How does an antibody grip a surface where long, positively charged side chains lie beside aromatic rings? Charges must be paired or left in water, while rings favor close nonpolar company. That is the challenge posed by this largely beta-stranded site on the integrase DNA-binding domain-containing protein from Helicobacter sp. 13S00482-2. All structures and binding outcomes here are computer predictions, not measurements.

The target sequence is: MTELEIKNAKPKEKDYFLSDIKGLRLLVHHLGYKYWQYRYTHQKRRKLINLGSYPHVSLLQARKKALEYQELILNH

The starting antibody Fv is: VH: QVQLQESGPGLVKPSETLSLTCTVSGSSSKDDEDHWVRQPPGKGLEGLGVISDKGNPDYNSALMSRVTISKDNSKSQVSLKMSSLTAADTAVYYCARDDGNYGLDVWGQGTTVTVSS VL: DIQMTQSPSSLSASLGDRVTISCSASQGILYNVNWYQQKPDGTVKLLIYYASLPYSGVPSRFSGSGSGTDYTLTISSLQPEDIATYYCQQDLDAPLTFGGGTKLEIK

This is the structural model for those sequences.
């Protein structure tokens, strides 16, 4: 995804998600919140980590956080 | 719209095995996780376990010796079996689905199971 | 297993009151807490996920907050339809566990 796509993502009646690099997505909440999430599988269970709100956490910052978690999972 | 419906016997005897089926209608995805949750009369909700779309279960540690959860994707069914029943297993039994986005956002209506002689 | 301790176990409040329900985890859960409403007829619905995000269709008077081990559900102005039992549930690690519930009544 791009910063322009995020900026242009408008709330809808239902929540929806914009996908980015593996595991990283942006929740576009129906009340207008935009919130970074990282999804992964560990020990056969899916996990979800909230990485913070857009725009306080930028796309580049969210990617950096996601890659840090990905590295921790691979080395664990 | 995903819908869940529990089915099974309402009355079972002590020491027998409970067998419940949750039938799923509507679309499914590889991220779906299906749960069994029970509620004894006047008590709170108790999770029994979960099963992934691929059929990998995980169980409540207090009950894991007696509980088996399985999934048949070709029939859109999730099953619960619980052995060695006692009166303490009398409860409303729910199935619920988490599609990986929210939490348990789809629940069945529940089925009442009474364990009595 | 992660234990979820919910308080109070029951609560009686007046219409329009601000109501706060607390949930404490036996370890840090990194905002992996959901809140559910169970109506008297047994119907269970998701209210709040990931500690603070309202689910679709949830009235704006419902909010969640917290961090670490301590989380809260708040109803800013109690309405008649809010008569229910409320449960927190941790979603960090298996087995997924619920709080003991808070039965809310309107006096």
């Amino acid at each position: 995804m791009t910063e322009l796509e995020i900026k242009n993502a408008k709330p809808k009646e239902k929540d929806y998600f914009l996908s980015d690099i593996k595991g990283l997505r942006l929740l576009v909440h129906h009340l207008g919140y935009k919130y970074w999430q990282y999804r992964y599988t560990h020990q056969k269970r899916r996990k979800l980590i909230n990485l913070g709100s857009y725009p306080h956490v930028s796309l580049l910052q969210a990617r950096k956080k996601a890659l840090e978690y990905q590295e921790l999972i691979l080395n664990h | 719209q995903v819908q869940l419906q529990e089915s099974g016997p309402g009355l079972v005897k002590p020491s027998e095995t409970l067998s419940l089926t949750c039938t799923v209608s509507g679309s499914s995805s590889k991220d779906d996780e299906d749960h069994w949750v029970r509620q004894p009369p006047g008590k709170g909700l108790e999770g029994l376990g979960v099963i992934s779309d691929k059929g990998n279960p995980d169980y409540n540690s207090a009950l894991m010796s007696r509980v088996t959860i399985s999934k048949d994707n070709s029939k859109s069914q999730v099953s619960l079996k619980m052995s060695s029943l006692t009166a303490a297993d009398t409860a409303v039994y729910y199935c619920a689905r988490d599609d990986g986005n929210y939490g348990l956002d789809v629940w069945g209506q529940g089925t009442t199971v009474t364990v009595s002689s | 297993d992660i234990q979820m301790t919910q308080s109070p176990s029951s609560l009686s409040a007046s219409l329009g009151d601000r109501v706060t329900i607390s949930c404490s985890a036996s370890q840090g859960i990194l905002y992996n807490v959901n809140w559910y409403q169970q109506k008297p007829d047994g119907t269970v619905k998701l209210l709040i996920y990931y500690a603070s995000l309202p689910y679709s269709g949830v009235p704006s008077r419902f909010s969640g907050s917290g961090s670490g081990t301590d989380y809260t559900l708040t109803i800013s102005s109690l309405q008649p339809e809010d008569i229910a039992t409320y449960y927190c549930q941790q979603d960090l690690d298996a087995p997924l566990t619920f709080g003991g519930g808070t039965k809310l009544e309107i006096k």

Numbering runs sequentially along each chain. Antibody residues carry VH or VL, and all others belong to the target. Each variant is built from, and compared with, the best design so far.

Problem: What happens when VH asparagine 56, in CDR-H2, changes to aspartate?

Solution: The variant is predicted to bind better and becomes the best design so far. The asparagine only grazes Lys44, whereas the aspartate rests against it. A negative charge plausibly suits this lysine-bearing loop.

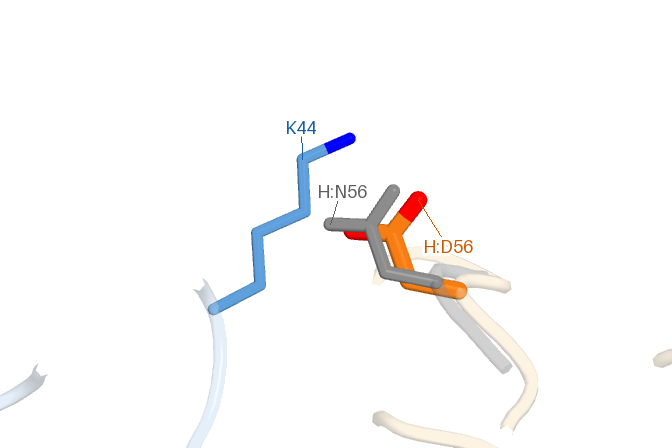
VH asparagine 56 to aspartate beside Lys44, with the old side chain gray, the new one orange and the target blue. Each close-up shows one of several predicted models, with close polar atoms joined by dashes; the text goes by what most predictions agree on, which may be fewer bonds.

Problem: What about the opposite swap in CDR-H3, VH aspartate 98 to asparagine?

Solution: Predicted binding is worse, and the change is dropped. The aspartate makes a salt bridge and a backbone hydrogen bond with Arg46, while the similarly sized amide holds no lasting contact. VH Asp53 gains a bridge to Arg46, but VH Glu33 loses its own. Charge seems essential at position 98.

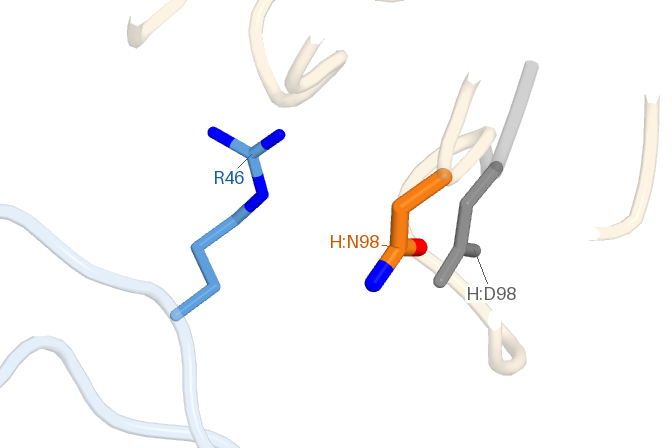
VH aspartate 98 to asparagine, with Arg46.

Problem: How does CDR-H3 take VH glycine 100 to lysine together with VH tyrosine 102 to phenylalanine?

Solution: Predicted binding is about the same, and neither change is kept. The phenylalanine preserves the tyrosine's packing against Asp15 and Phe17. The lysine, unlike the glycine, engages Phe17 and makes a backbone hydrogen bond with Arg25, but VH Asn101 loses those same partners. Gains and losses may cancel.

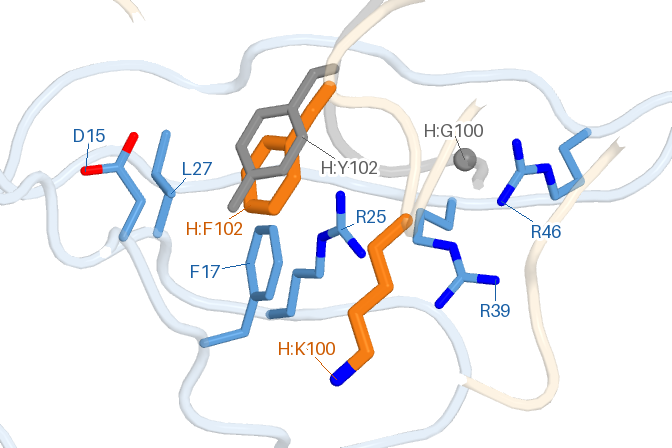
VH glycine 100 to lysine and tyrosine 102 to phenylalanine, with Asp15, Phe17 and Arg25.

Problem: What follows from VH glycine 100 to phenylalanine with VH asparagine 101 to leucine?

Solution: The pair is predicted to destabilize the complex and is discarded. The ring lies against Arg39 and Arg46, which the glycine only skims. Leucine keeps the Phe17 contact but cannot supply the asparagine's hydrogen bond to Arg25, and VH Tyr102 leaves Phe17. These losses may outweigh the new packing.

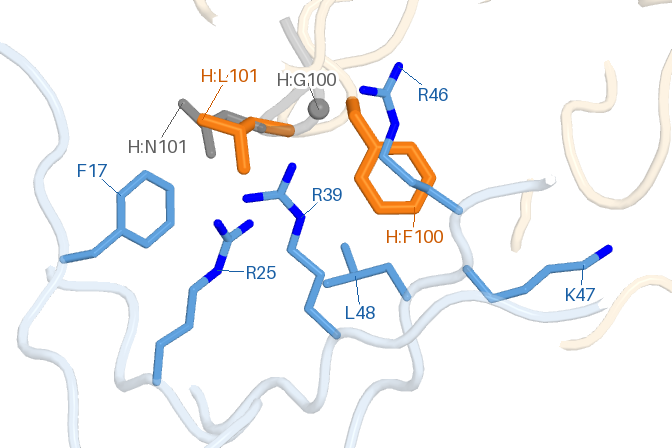
VH glycine 100 to phenylalanine and asparagine 101 to leucine, with Phe17, Arg25, Arg39 and Arg46.

Problem: Suppose we change VH asparagine 101 to tryptophan, framework VL tyrosine 49 to isoleucine, and VL tyrosine 50, in CDR-L2, to leucine. What then?

Solution: This variant is predicted to bind far worse and is set aside. The original residues hydrogen-bond to Arg25, Asp15 and the Asn50 backbone, respectively. The variant cannot be placed reliably on the target, so we cannot read new contacts or blame one change.

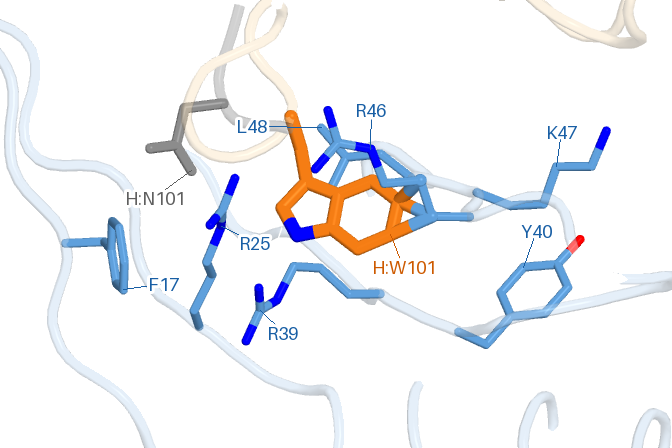
VH asparagine 101 to tryptophan, with Phe17, Arg25 and Arg39.

Problem: Does it help to change VL tyrosine 49 to threonine and VL proline 54, in CDR-L2, to leucine?

Solution: The prediction is worse binding, so both are dropped. The tyrosine hydrogen-bonds to Asp15 and contacts Leu27, and threonine is probably too short for either. Leucine retains the Leu31 contact and the backbone hydrogen bond with His29, but loses the proline's packing against that histidine.

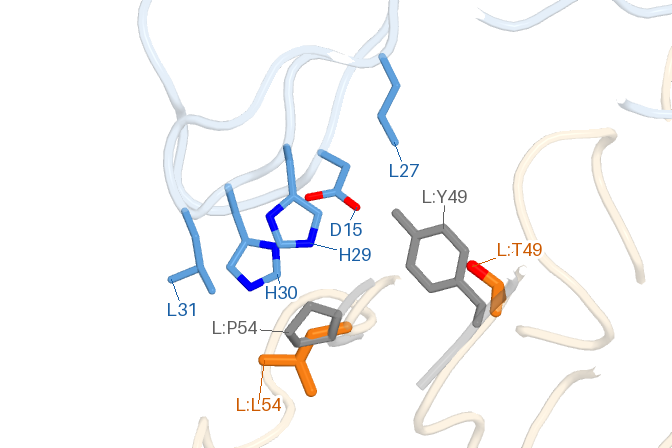
VL tyrosine 49 to threonine and proline 54 to leucine, with Asp15, Leu27, His29 and Leu31.

Problem: What comes of VH glycine 100 to tryptophan with VL serine 52, in CDR-L2, to proline?

Solution: Together they are predicted to stabilize the complex, and both carry forward. Where glycine offered little, tryptophan nestles against Arg39, Tyr40, Arg46, Lys47 and Leu48. It hydrogen-bonds to the Lys47 backbone, while its own backbone bonds to Arg25 and Arg39. Indole suits such a spot, offering a broad face and a hydrogen-bond donor. The proline merely brushes Tyr35, where serine had no stable contact. Tryptophan is the likelier contributor, though it is not tested alone.

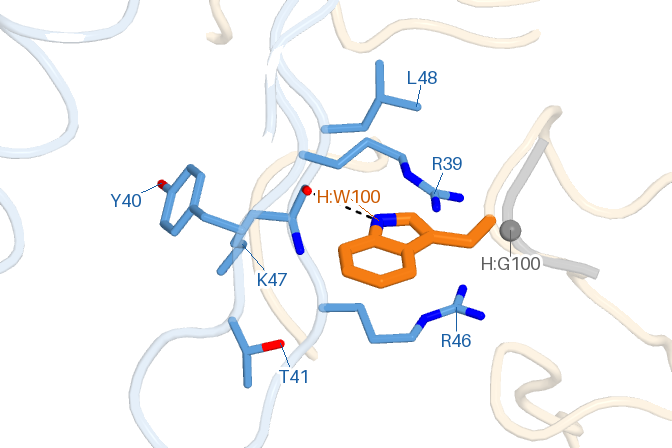
VH glycine 100 to tryptophan, among Arg39, Tyr40, Arg46, Lys47 and Leu48.

Problem: How does VH asparagine 101 to aspartate fare alongside VL proline 54 to leucine?

Solution: The variant is predicted to bind worse and is not kept. Aspartate replaces the hydrogen bond to Arg25 with salt bridges to Arg25 and Arg39, but VH Trp100 loses its backbone bonds to both. Leucine again gives up packing against His29. Either change could be costly.

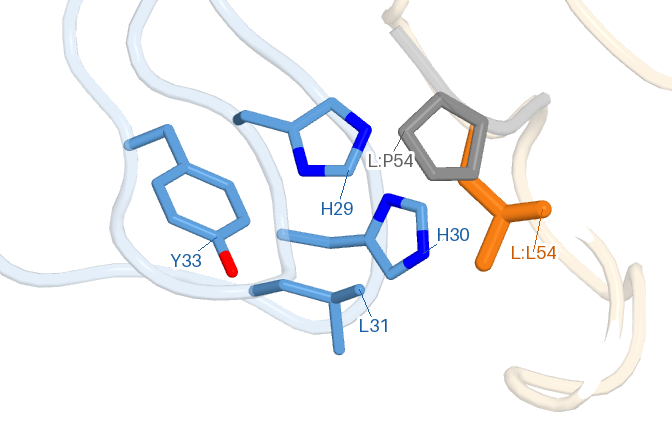
VL proline 54 to leucine, with His29 and Leu31.

Problem: What if VH asparagine 101 to aspartate comes with VL leucine 92, in CDR-L3, to phenylalanine?

Solution: Predicted binding worsens, and both are discarded. VL position 92 keeps its backbone hydrogen bond with Lys47, and the ring adds no contact. The aspartate bridges both arginines again, while VH Asp31 loses its bridge to Arg39, and VH Asp56 and VH Asp58 lose contacts with Arg45.

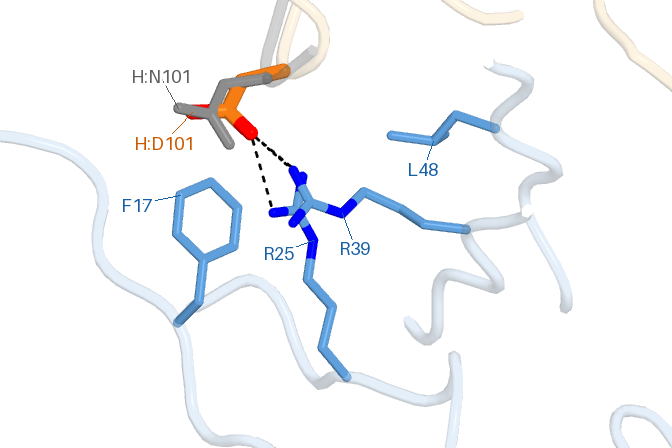
VH asparagine 101 to aspartate, with Phe17, Arg25, Arg39 and Leu48.

Problem: What does VH asparagine 101 to aspartate do by itself?

Solution: Alone, it is predicted to destabilize the complex, so asparagine stays. The new salt bridges form, but VH Asp31 loses Arg39 and VH Trp100 loses its backbone bond to Arg25. The aspartate may compete for arginines that already have partners. A new salt bridge need not be a net gain.

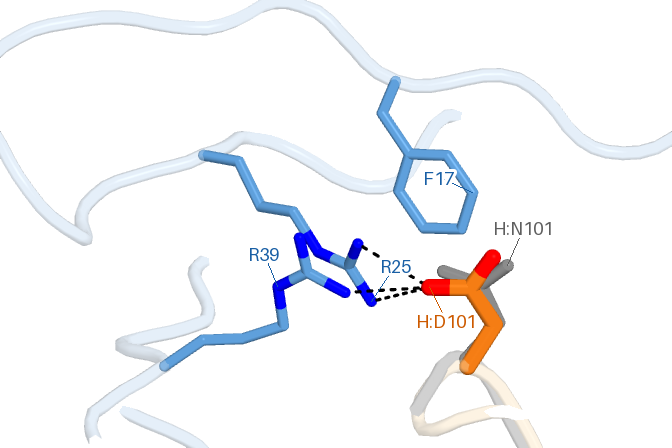
VH asparagine 101 to aspartate, with Phe17, Arg25 and Arg39.

Problem: What is the effect of VL tyrosine 31 to glutamine in CDR-L1, with VL proline 52 to phenylalanine and VL tyrosine 55 to leucine in CDR-L2?

Solution: The trio is predicted to bind better and gives the new best design so far. Phenylalanine settles against Tyr35, which proline only brushed. VL position 31 stays clear of the target, and VL position 55 still only grazes His30. VH Tyr102 also regains contact with Phe17. The pairing of rings is a plausible cause, but is not isolated.

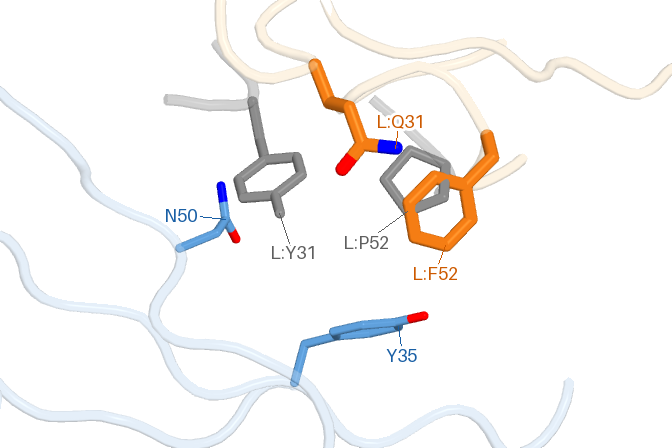
VL proline 52 to phenylalanine and tyrosine 31 to glutamine, with Tyr35 and Asn50.

Problem: Where do VH tyrosine 102 to leucine and VL phenylalanine 52 to methionine take us?

Solution: They lead to worse predicted binding and are dropped. Methionine still meets Tyr35, and leucine still meets Phe17, but the Asp15 contact disappears. VH Trp100 also loses its hold on Lys47 and its backbone bond to Arg39. The ring at VH position 102 may help position the loop.

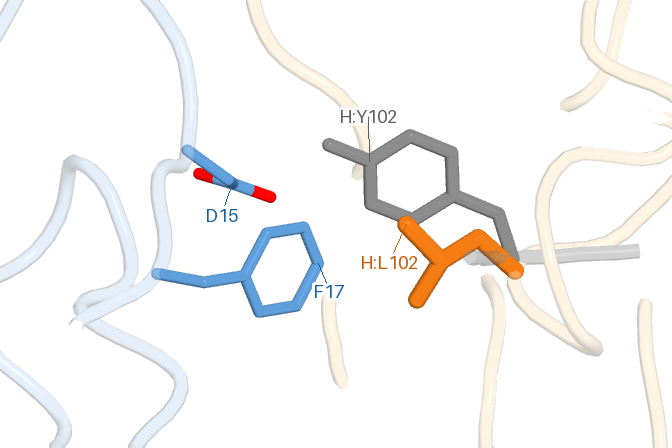
VH tyrosine 102 to leucine, with Asp15 and Phe17.

Problem: What about VH serine 52 to asparagine in CDR-H2, with VL leucine 55 to methionine?

Solution: This pair is predicted to stabilize the complex, and both changes are kept. The asparagine skims Lys44 as well as Arg45, which the serine already grazed. Methionine, like leucine, hardly meets His30. Such faint contacts do not explain the gain.

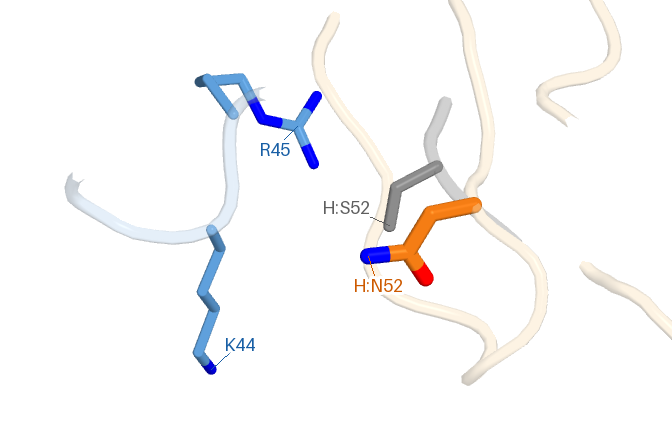
VH serine 52 to asparagine, with Lys44 and Arg45.

Problem: How does the interface respond to VH asparagine 101 to serine?

Solution: The variant is predicted to bind worse, so asparagine remains. Serine keeps the Phe17 contact but loses the hydrogen bond to Arg25, and VH Trp100 loses its backbone bond to Arg39. Taken with the aspartate result, this suggests that both reach and neutrality matter here.

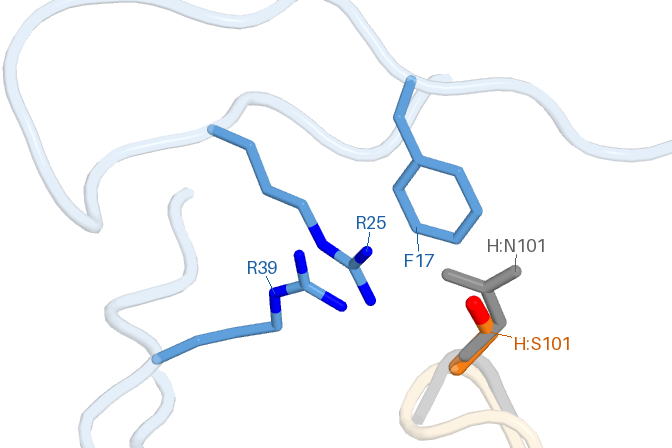
VH asparagine 101 to serine, with Phe17, Arg25 and Arg39.

Problem: What results from VH asparagine 101 to aspartate, VH tyrosine 102 to threonine and VL methionine 55 to tyrosine?

Solution: These are predicted to destabilize the complex severely, and none is retained. Aspartate forms its familiar bridges, but threonine loses both Asp15 and Phe17, and backbone bonds from VH Asp98 and VH Trp100 vanish. VL position 55 stays marginal to His30. The damage appears to spread along CDR-H3.

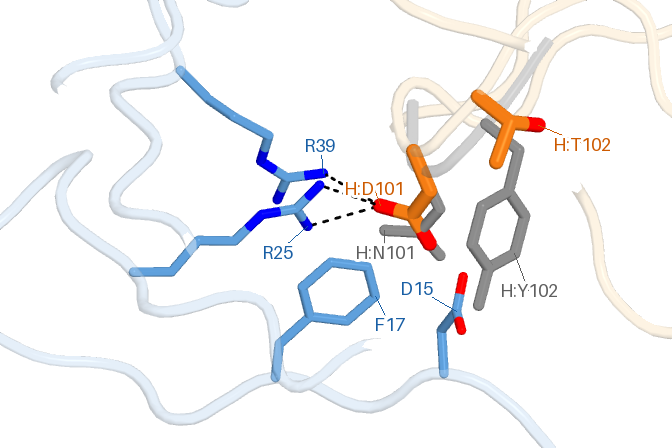
VH asparagine 101 to aspartate and tyrosine 102 to threonine, with Asp15, Phe17, Arg25 and Arg39.

Problem: What if we change VH aspartate 32 to glutamine in CDR-H1, VH proline 57 to tryptophan in CDR-H2, and VL leucine 53 to histidine in CDR-L2?

Solution: Binding is predicted to be worse, and all are dropped. Glutamine turns a faint Arg46 contact into a backbone hydrogen bond, while tryptophan loses the proline's light touch on Arg45. Histidine trades His29 for Leu27 and adds hydrogen bonds to Tyr33 and Asn50. However, VH Asp31 loses its Arg39 bridge and VH Asp98 its backbone bond to Arg46. With contacts shifting both ways, the cause is unclear.

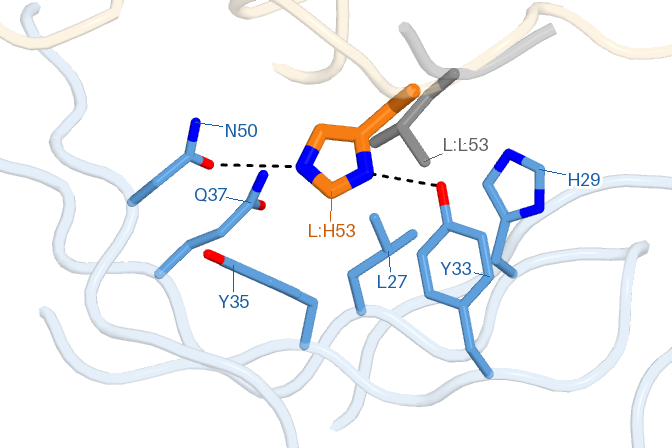
VL leucine 53 to histidine, with Leu27, His29, Tyr33, Tyr35 and Asn50.

Problem: How do VH aspartate 31 to tryptophan in CDR-H1, VH aspartate 58 to leucine in CDR-H2, and VL phenylalanine 52 to arginine fare?

Solution: They are predicted to destabilize the complex and are not kept. Tryptophan preserves the backbone bond with Arg46 and leucine still lies against Arg45, but the salt bridges to Arg39 and Arg45 are gone. The new arginine scarcely engages Tyr35. Removing acids while adding a base probably suits this positive surface poorly.

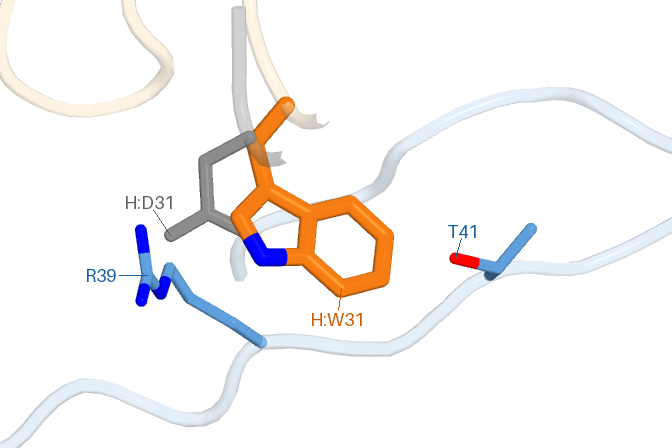
VH aspartate 31 to tryptophan, with Arg39 and Thr41.

Problem: What happens with VH aspartate 56 to alanine and VH aspartate 98 to phenylalanine?

Solution: The variant is predicted to bind far worse and is discarded. The aspartates bridge Lys44 and Arg46, respectively, whereas neither replacement holds on to the target. VH Trp100 loses its backbone bonds too. This fits the earlier single changes, which favor aspartate over asparagine at both positions.

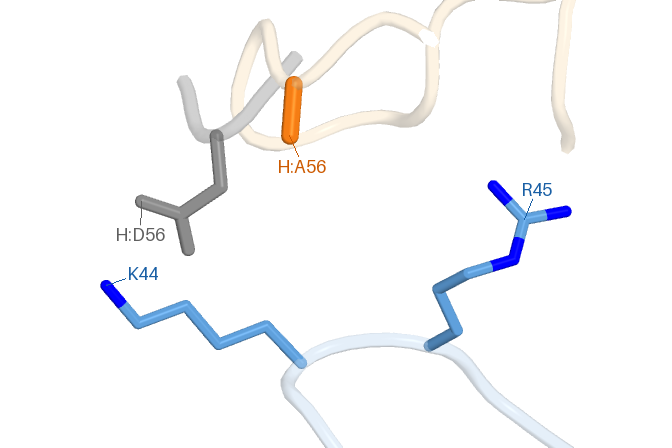
VH aspartate 56 to alanine, with Lys44 and Arg45.

The best design overall carries VH Asn52, Asp56 and Trp100 with VL Gln31, Phe52 and Met55. It is predicted to bind far better than the start, with a confidently modelled interface.

Its sequence is: VH: QVQLQESGPGLVKPSETLSLTCTVSGSSSKDDEDHWVRQPPGKGLEGLGVINDKGDPDYNSALMSRVTISKDNSKSQVSLKMSSLTAADTAVYYCARDDWNYGLDVWGQGTTVTVSS VL: DIQMTQSPSSLSASLGDRVTISCSASQGILQNVNWYQQKPDGTVKLLIYYAFLPMSGVPSRFSGSGSGTDYTLTISSLQPEDIATYYCQQDLDAPLTFGGGTKLEIK

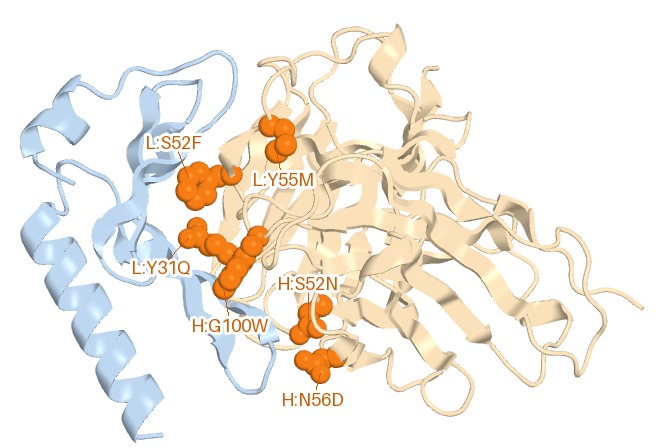
The final complex, with the target pale blue, the antibody pale orange and side chains that differ from the start as orange spheres.

So what does this target want? The predictions favor acids facing its basic residues: VH Asp56 at Lys44 and VH Asp98 at Arg46 have the clearest support, joined by VH Asp31 at Arg39, VH Glu33 at Arg46, VH Asp58 at Arg45 and VL Asp93 at Lys47. In CDR-H3, they favor tryptophan at 100, a neutral asparagine at 101 and an aromatic ring at 102. Along the target's aromatic side, they favor VL Tyr49 reaching Asp15, VL Phe52 and Leu53 against Tyr35, and VL Pro54 against His29, although these preferences come from combined changes. They argue against removing established acids, shrinking the contacting tyrosines, or adding an acid at VH position 101, where the neighboring arginines already have partners.